The starting design was an antibody Fv modelled against a BFD-like [2Fe-2S]-binding domain-containing protein from Campylobacterales. All structures and outcomes here were computed, and none was checked by experiment.

Target, possibly one domain of the protein: MTVCICQNVTLDDIADLIEKYGNDPEVIKEKADIGKGCGECLETSCDSVDLPWPYAMANAQAMLKQR

Starting design: VH: EVQLVESGGGLVQPGGSLRLSCAASGFIFRKYAMDWVRQAPGKGLEWVADVQVKKLIMIYNQRFKGRFTLSVDRSKNTLYLQMNSLRAEDTAVYYCARANPRTKAFEYWGQGTLVTVSS VL: DIQMTQSPSSLSASVGDRVTITCKASQDISDELAWYQQKPGKAPKLLIYSASNLQTGVPSRFSGSGSGTDFTLTISSLQPEDFATYYCQQTYWFPYTFGQGTKVEIK

The predicted pose of the binder on its target:
């Protein structure tokens, strides 16, 4: 499930980063370079990805609870 | 012109259910995130849930523990809130709002619909 | 969850007064804060988005400032139509949360 096309980031990548660095959205955003390319994934309306960044942390946290 | 019209509020007994509707017009519905926000009488605002309409991505305030469920009929440009196991503390005016995709601020609000949960 | 704390809870002021309302976030939310005005029996109305940007159609006497954790809404010269309740809201992360409100009343 794609979160950022420009940085080639998936929801699994976000979940892995949360396990390593904690659940602070700004820390994870920086570690994954979210928004440093085209910036489209920062908007809720982004069509380029499966899961725009505003929704990513909550969904990654839910994924981690099921691991 | 953007318009949001809530309906479906009313009087319901504790433990009951109610389905609220938010009819949207004047914009391309599936380009936005839509939210429900409630306000108990004499109290502040409380965010309930968000749906990204195109992809049907739904985020819920965990405070309600799955008692409330969003759904969308994109052919009717209508957002729904199904409320189950209602309690007295759910008594509130329920607003739907359209969120700006970049800022996430609620730029447009409906007039609200009142839900009263009382014996 | 991010808690938003407004100060004061209420205030009394005269037409023409300069009014300031503050909002404090329990963690850094960058500039992702909105201000709303609500009059009795009406839906909230967006005044300020992204901490400092004036929404279209809102009078220029309203302004917002701040970033991080501390934010301020200022009304430079209070008008009769500005007596209302004001709410801040963080839009940084789910769940979205509002301050408890500040009621501005006529002195």
């Amino acid at each position: 499930m794609t979160v950022c096309i420009c940085q080639n980031v998936t929801l699994d990548d976000i979940a892995d980063l949360i396990e390593k660095y904690g659940n602070d959205p700004e820390v994870i955003k920086e570690k994954a370079d979210i928004g440093k390319g085209c910036g489209e994934c920062l908007e809720t309306s982004c069509d380029s990805v499966d899961l725009p960044w505003p929704y990513a942390m909550a969904n990654a946290q839910a994924m981690l609870k099921q691991r | 012109e953007v318009q949001l019209v809530e309906s479906g509020g009313g009087l319901v007994q504790p433990g009951g259910s109610l389905r609220l509707s938010c009819a949207a017009s004047g914009f391309i519905f599936r380009k936005y995130a839509m939210d429900w926000v409630r306000q108990a009488p004499g109290k502040g605002l409380e965010w309930v849930a968000d749906v990204q309409v195109k992809k049907l991505i739904m985020i819920y305030n965990q405070r309600f523990k799955g008692r409330f469920t969003l759904s969308v009929d994109r052919s009717k440009n209508t957002l729904y809130l199904q409320m189950n196991s209602l309690r007295a503390e759910d008594t509130a005016v329920y607003y739907c709002a359209r969120a700006n995709p970049r800022t996430k601020a609620f730029e447009y609000w409906g007039q609200g619909t009142l839900v009263t949960v009382s014996s | 969850d991010i808690q938003m704390t407004q100060s004061p809870s209420s205030l009394s002021a005269s037409v023409g007064d300069r009014v300031t309302i503050t909002c404090k976030a329990s963690q850094d939310i960058s500039d992702e804060l909105a201000w709303y005005q609500q009059k009795p029996g009406k839906a909230p109305k967006l005044l300020i988005y992204s901490a400092s940007n004036l929404q279209t159609g809102v009078p220029s006497r309203f302004s917002g400032s701040g970033s991080g954790t501390d934010f301020t809404l200022t009304i430079s010269s209070l008008q009769p139509e500005d007596f209302a309740t004001y709410y801040c809201q963080q839009t940084y992360w789910f769940p979205y949360t509002f301050g408890q409100g500040t009621k501005v009343e006529i002195k």

Residues are numbered sequentially along each chain, not by an antibody scheme. Heavy-chain D50, Q52, I57 and I59 in CDR-H2, together with light-chain F94, surrounded the target's helical Y55, and heavy-chain D50 hydrogen-bonded to it. Heavy-chain K54, K55 and CDR-H3 lay along the acidic target loop running from E43 to P52. In CDR-L3, light-chain Y92 bonded to the backbone of target E26, while light-chain W93 rested against target P25, P54 and M57.

The first candidate, heavy-chain N100->H + K104->R with light-chain D28->N + Y92->N, was predicted to bind better. Heavy-chain R104 kept the lysine's contact with target T44 and also reached P54. Light-chain N92 hydrogen-bonded to target E26 itself in place of the tyrosine's backbone bond, and light-chain N28 grazed the same glutamate. Heavy-chain position 100 had no steady target contact before or after. The gain could not be assigned to any one mutation, and all four were carried forward as the current lead.

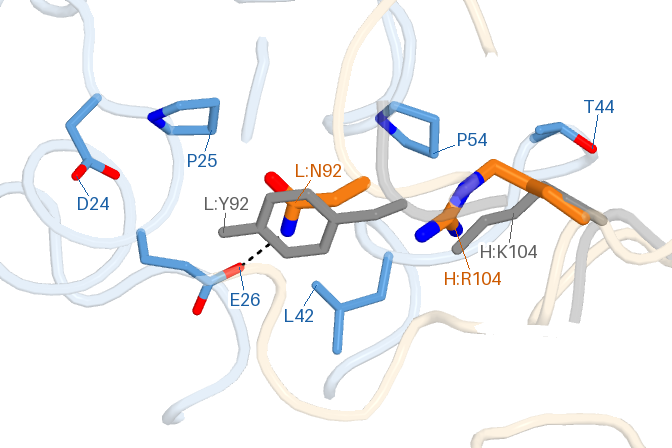
Heavy-chain K104->R and light-chain Y92->N near target E26, T44 and P54, with old side chains gray, new ones orange and target residues blue. Each close-up shows one of several predicted models, with close polar atoms joined by dashes; the discussion ignores those that don't recur across predictions.

Heavy-chain I59->L + R102->S with light-chain N28->P + S30->N came out far behind in the prediction. No reliable binding arrangement emerged. In the current lead, heavy-chain I59 lay against target Y55, heavy-chain R102 formed a salt bridge with target E43, and both light-chain residues brushed target E26. Serine cannot keep that salt bridge, but any of the mutations could have contributed.

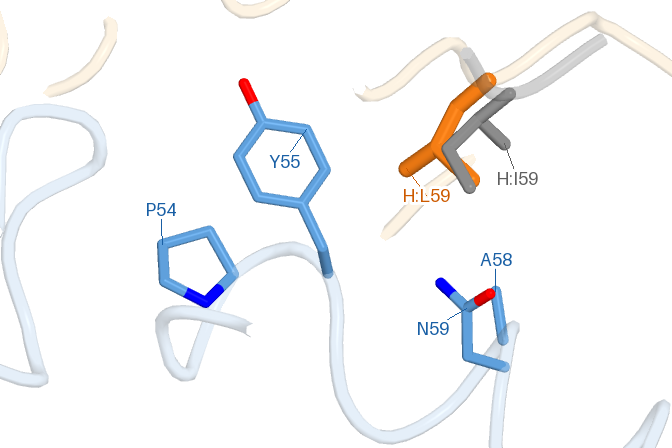
Heavy-chain I59->L beside target P54, Y55, A58 and N59.

Heavy-chain A105->P was predicted to destabilize the complex. Neither residue made steady contact with the target, and heavy-chain P101 even gained a hydrogen bond to target T44. The contacts did not explain the loss, though proline may have constrained the base of CDR-H3 unfavorably.

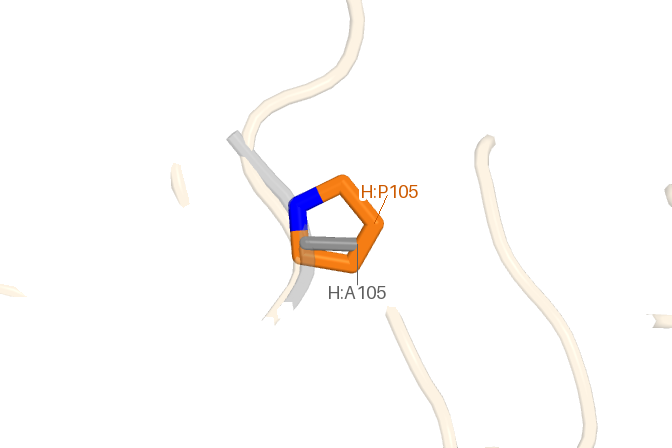
Heavy-chain A105->P, with no target residue close enough to draw.

With light-chain N28->R, predicted binding stayed about the same. Where asparagine had only skimmed target E26, arginine lay against it and formed a salt bridge with target D24. A charge pair at the rim may repay little more than the cost of shedding water and ordering a long side chain. The current lead kept N28.

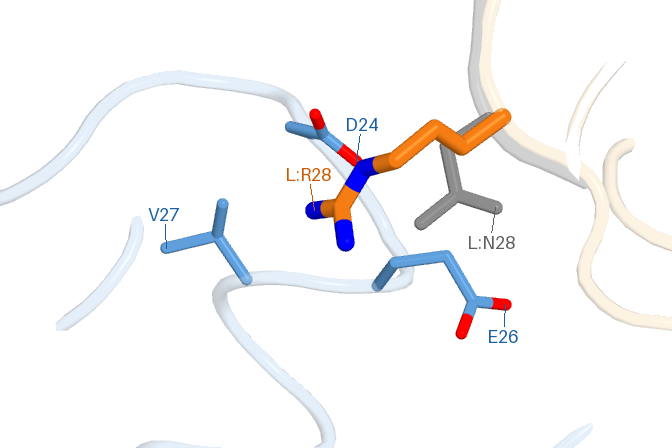
Light-chain N28->R near target D24, E26 and V27.

Heavy-chain I57->S was predicted to bind worse, and the model could not place this candidate with confidence. Isoleucine had sat against target L51 and Y55. A small polar serine probably left that hydrophobic patch uncovered.

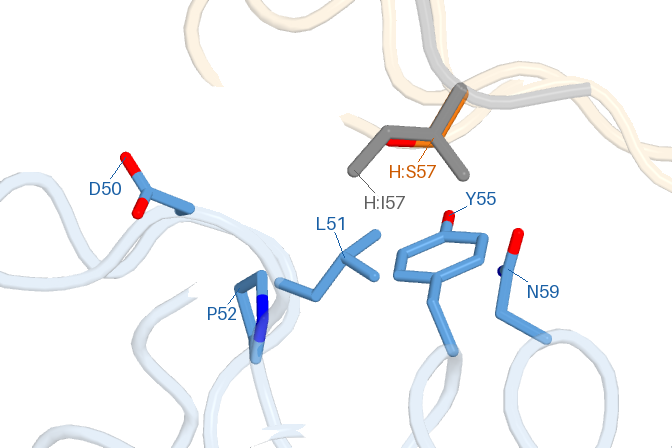
Heavy-chain I57->S with target L51, P52 and Y55.

The next candidate, heavy-chain A33->F, fell far behind in the prediction and had no dependable placement on the target. This CDR-H1 alanine had been just within reach of target T44 and Y55, so a phenyl ring likely crowded the middle of the interface.

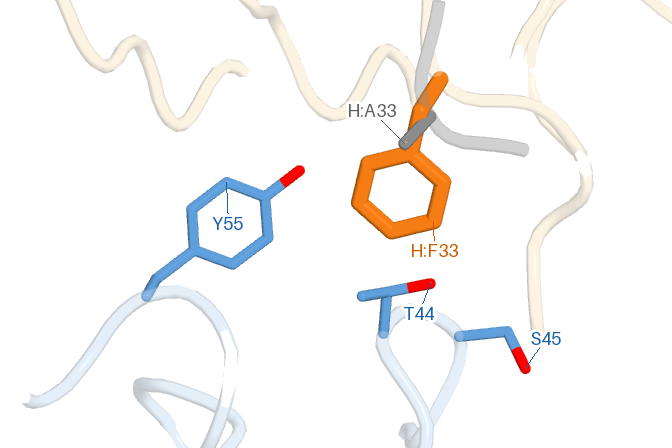
Heavy-chain A33->F next to target T44, S45 and Y55.

Light-chain W93->D was predicted to bind far better. In the current lead, the tryptophan had spread across target N23, P25, M57 and Q61. Aspartate touched only P25, while neighboring light-chain F94 gained contact with target A58. Removing the bulky ring may have let CDR-L3 settle more comfortably against the helix, and no new salt bridge pointed to a role for the charge. This candidate became the current lead.

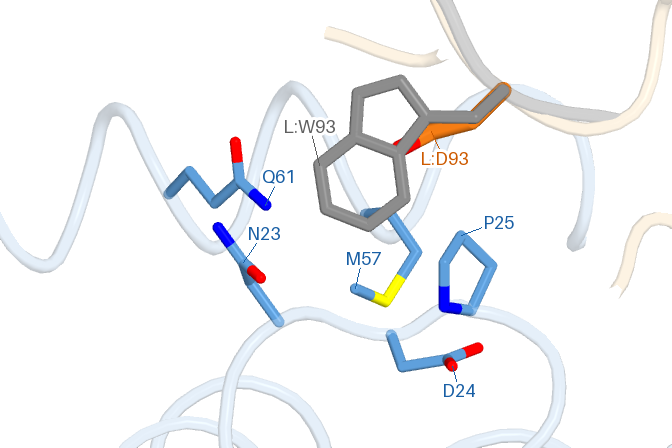
Light-chain W93->D among target N23, P25, M57 and Q61.

Heavy-chain R102->Q came out behind in the prediction. Arginine had lain along target L42 and E43 and formed a salt bridge with the latter. Glutamine still hydrogen-bonded to E43 but missed L42, and light-chain F94 lost target A58. Both the length and the charge of arginine seemed useful here.

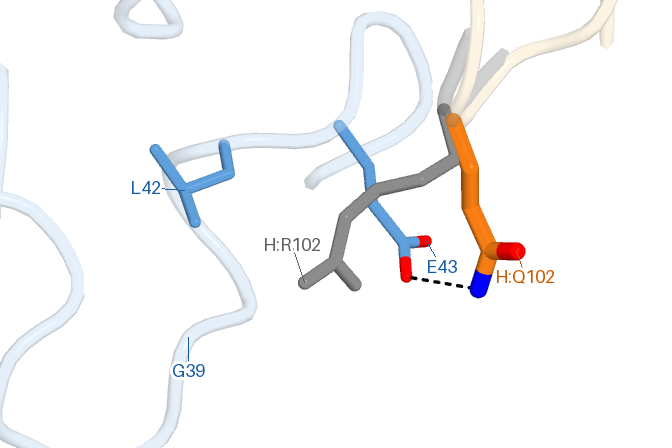
Heavy-chain R102->Q facing target G39, L42 and E43.

Heavy-chain V51->I + Q52->E + K54->R with light-chain N92->L was predicted to weaken binding. Heavy-chain I51 remained marginal to target Y55, and heavy-chain R54 preserved the salt bridge with target D47. Heavy-chain E52 stayed against Y55 but lost the glutamine's hydrogen bond to the target T44 backbone, and heavy-chain K55 lost its bond to the target V49 backbone. Light-chain L92 exchanged the hydrogen bond to target E26 for nonpolar contact with P25 and E26. The lost bonds were a plausible cause, though no single mutation could be blamed.

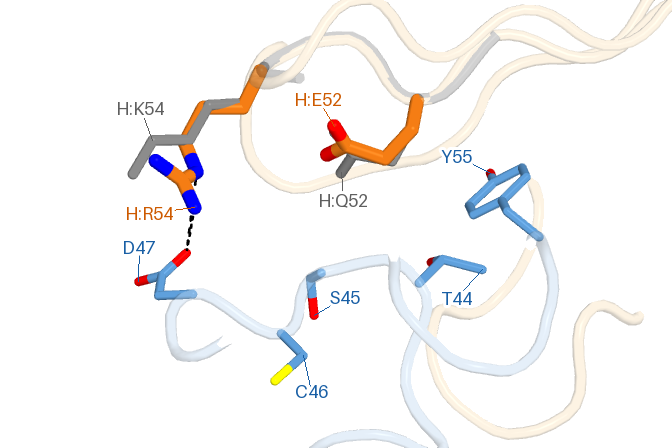
Heavy-chain Q52->E + K54->R near target T44, D47 and Y55.

Light-chain N92->R was predicted to destabilize the complex greatly. Arginine replaced the hydrogen bond to target E26 with a salt bridge, and light-chain E32 no longer sat close to that like charge. However, E32 also lost its own salt bridge with target K29, and light-chain N28 lost touch with E26. The longer side chain apparently disturbed more of this polar network than it added.

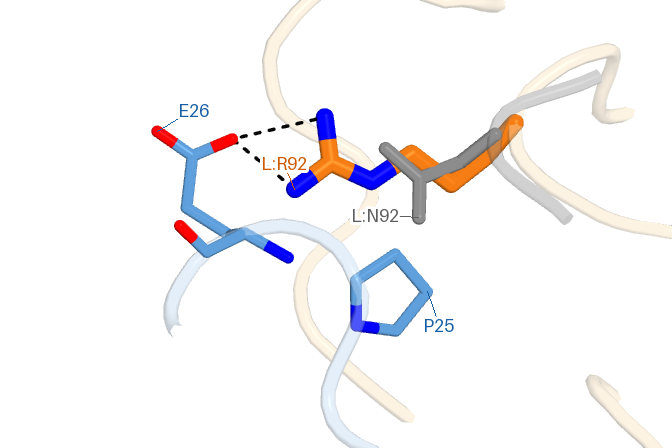
Light-chain N92->R beside target P25 and E26.

For heavy-chain P101->F, the prediction was worse binding. The backbone-to-backbone hydrogen bond with target T44 survived and the ring added contact with target E43 and S45, but light-chain F94 lost target A58. Proline's rigidity may have been worth more to CDR-H3 than an aromatic ring laid on polar residues.

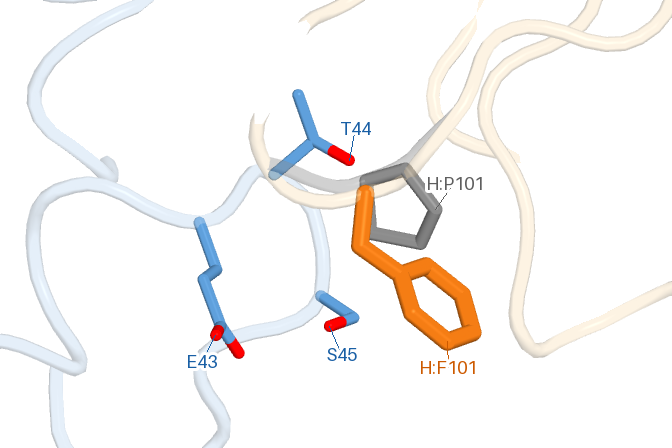
Heavy-chain P101->F along target E43, T44 and S45.

Heavy-chain D50->E was predicted to bind far worse, with no trustworthy model of the complex. Aspartate had nestled against target Y55 and hydrogen-bonded to it. Glutamate has the same charge and one more methylene, which suggested that this site had little tolerance for extra length.

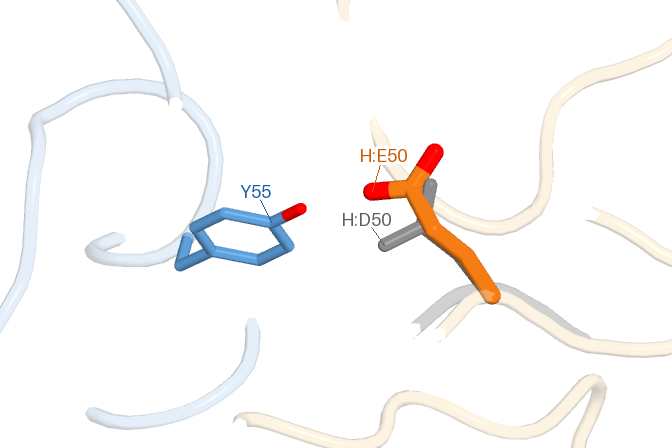
Heavy-chain D50->E near target Y55, with the variant laid onto the earlier design's pose.

The candidate with heavy-chain Q52->D trailed the current lead in the prediction. Aspartate kept contact with target Y55 but no longer touched T44 or bonded to its backbone, and light-chain F94 lost target A58. The longer glutamate had also lost T44, so charge seemed a likelier problem than reach. A carboxylate cannot donate a hydrogen bond as an amide does, and here it faced an already acidic loop.

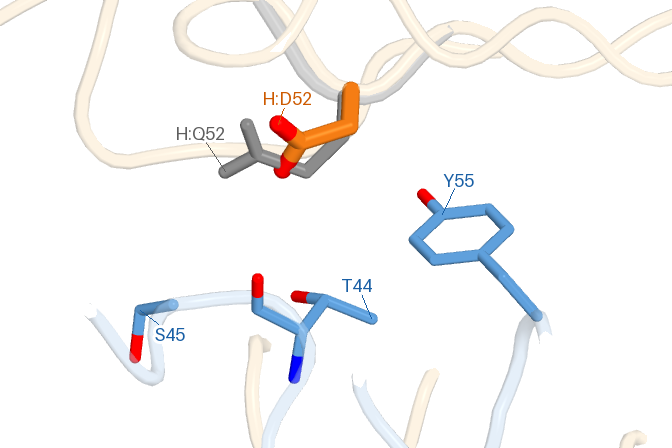
Heavy-chain Q52->D with target T44, S45 and Y55.

Heavy-chain R30->D came out ahead in the prediction and became the current lead. Neither side chain at this CDR-H1 position had steady contact with the target, so the contacts left the gain unexplained. An indirect effect on the loop was possible.

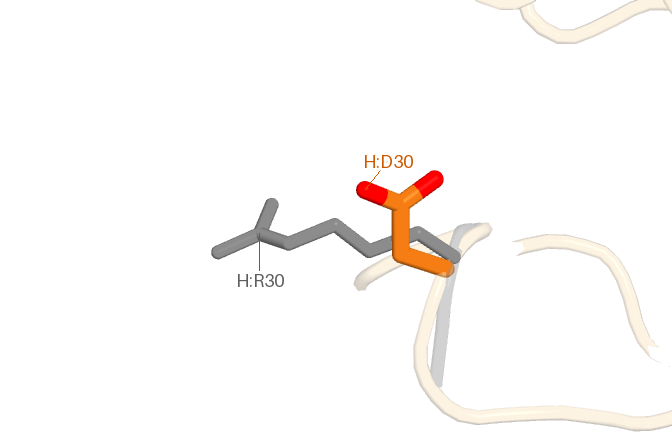
Heavy-chain R30->D, with no target residue close enough to draw.

Heavy-chain I59->F was predicted to bind much worse. Isoleucine had fitted against target Y55 and A58, whereas phenylalanine met Y55 and N59. Heavy-chain Q52 and K54 picked up target S45, but heavy-chain I57 lost target L51, heavy-chain R104 lost target T44, and light-chain N28 lost target E26. Such scattered changes suggested that the ring had shifted the whole Fv on the target.

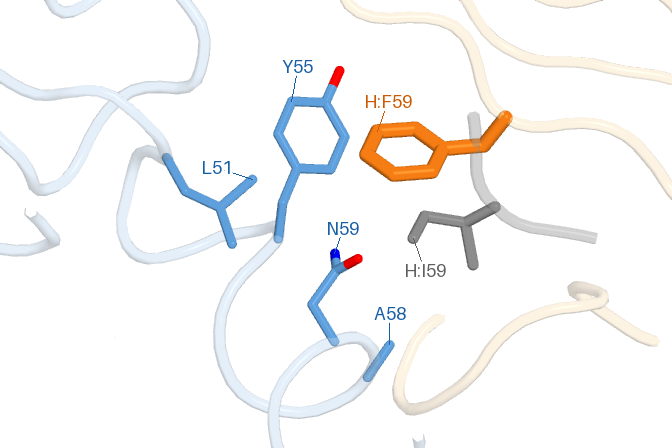
Heavy-chain I59->F among target L51, Y55, A58 and N59.

The best design overall carried heavy-chain R30->D + N100->H + K104->R and light-chain D28->N + Y92->N + W93->D. It was predicted to bind far better than the starting design, with a confidently modelled interface.

Final design: VH: EVQLVESGGGLVQPGGSLRLSCAASGFIFDKYAMDWVRQAPGKGLEWVADVQVKKLIMIYNQRFKGRFTLSVDRSKNTLYLQMNSLRAEDTAVYYCARAHPRTRAFEYWGQGTLVTVSS VL: DIQMTQSPSSLSASVGDRVTITCKASQNISDELAWYQQKPGKAPKLLIYSASNLQTGVPSRFSGSGSGTDFTLTISSLQPEDFATYYCQQTNDFPYTFGQGTKVEIK

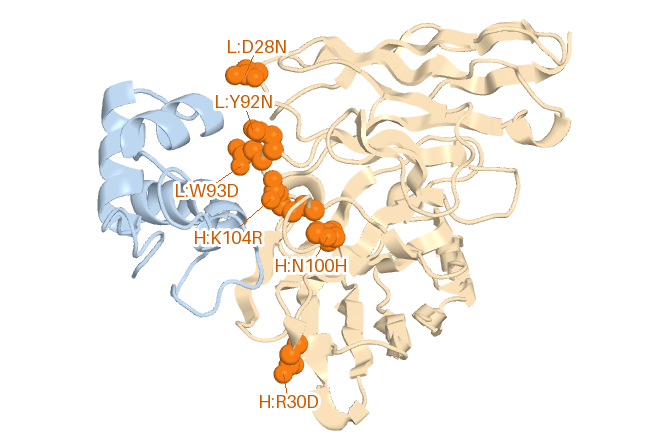
The final complex, with the target pale blue, the binder pale orange and side chains that differ from the start as orange spheres.

The predictions favored a close fit around target Y55, with a short hydrogen-bonding aspartate at heavy-chain 50 and isoleucines at heavy-chain 57 and 59 that also covered target L51 and A58. Light-chain F94 completed this site, and a small alanine at heavy-chain 33 appeared to leave it room. Heavy-chain 52 did best as a neutral glutamine against target T44 and Y55, although its hydrogen bond to T44 was absent from the final model.

Along the acidic target loop, the favored design offered long basic side chains: heavy-chain R102 to E43, K54 to D47, K55 to the backbone of C46 and V49, and R104 against T44 and P54. Heavy-chain P101 bonded to target T44 through its backbone. At the target's P25 and E26, the predictions preferred compact polar residues, light-chain N92 and D93, with light-chain E32 paired to target K29.

The changes to avoid, by these predictions, were added bulk or length at heavy-chain 33, 50, 59 and 101, a small polar residue at heavy-chain 57, an acid at heavy-chain 52, loss of the arginine at heavy-chain 102, and proline at heavy-chain 105. Large side chains at light-chain 92 and 93 were also disfavored, and a new salt bridge or a wider contact area was not enough in itself to improve predicted binding.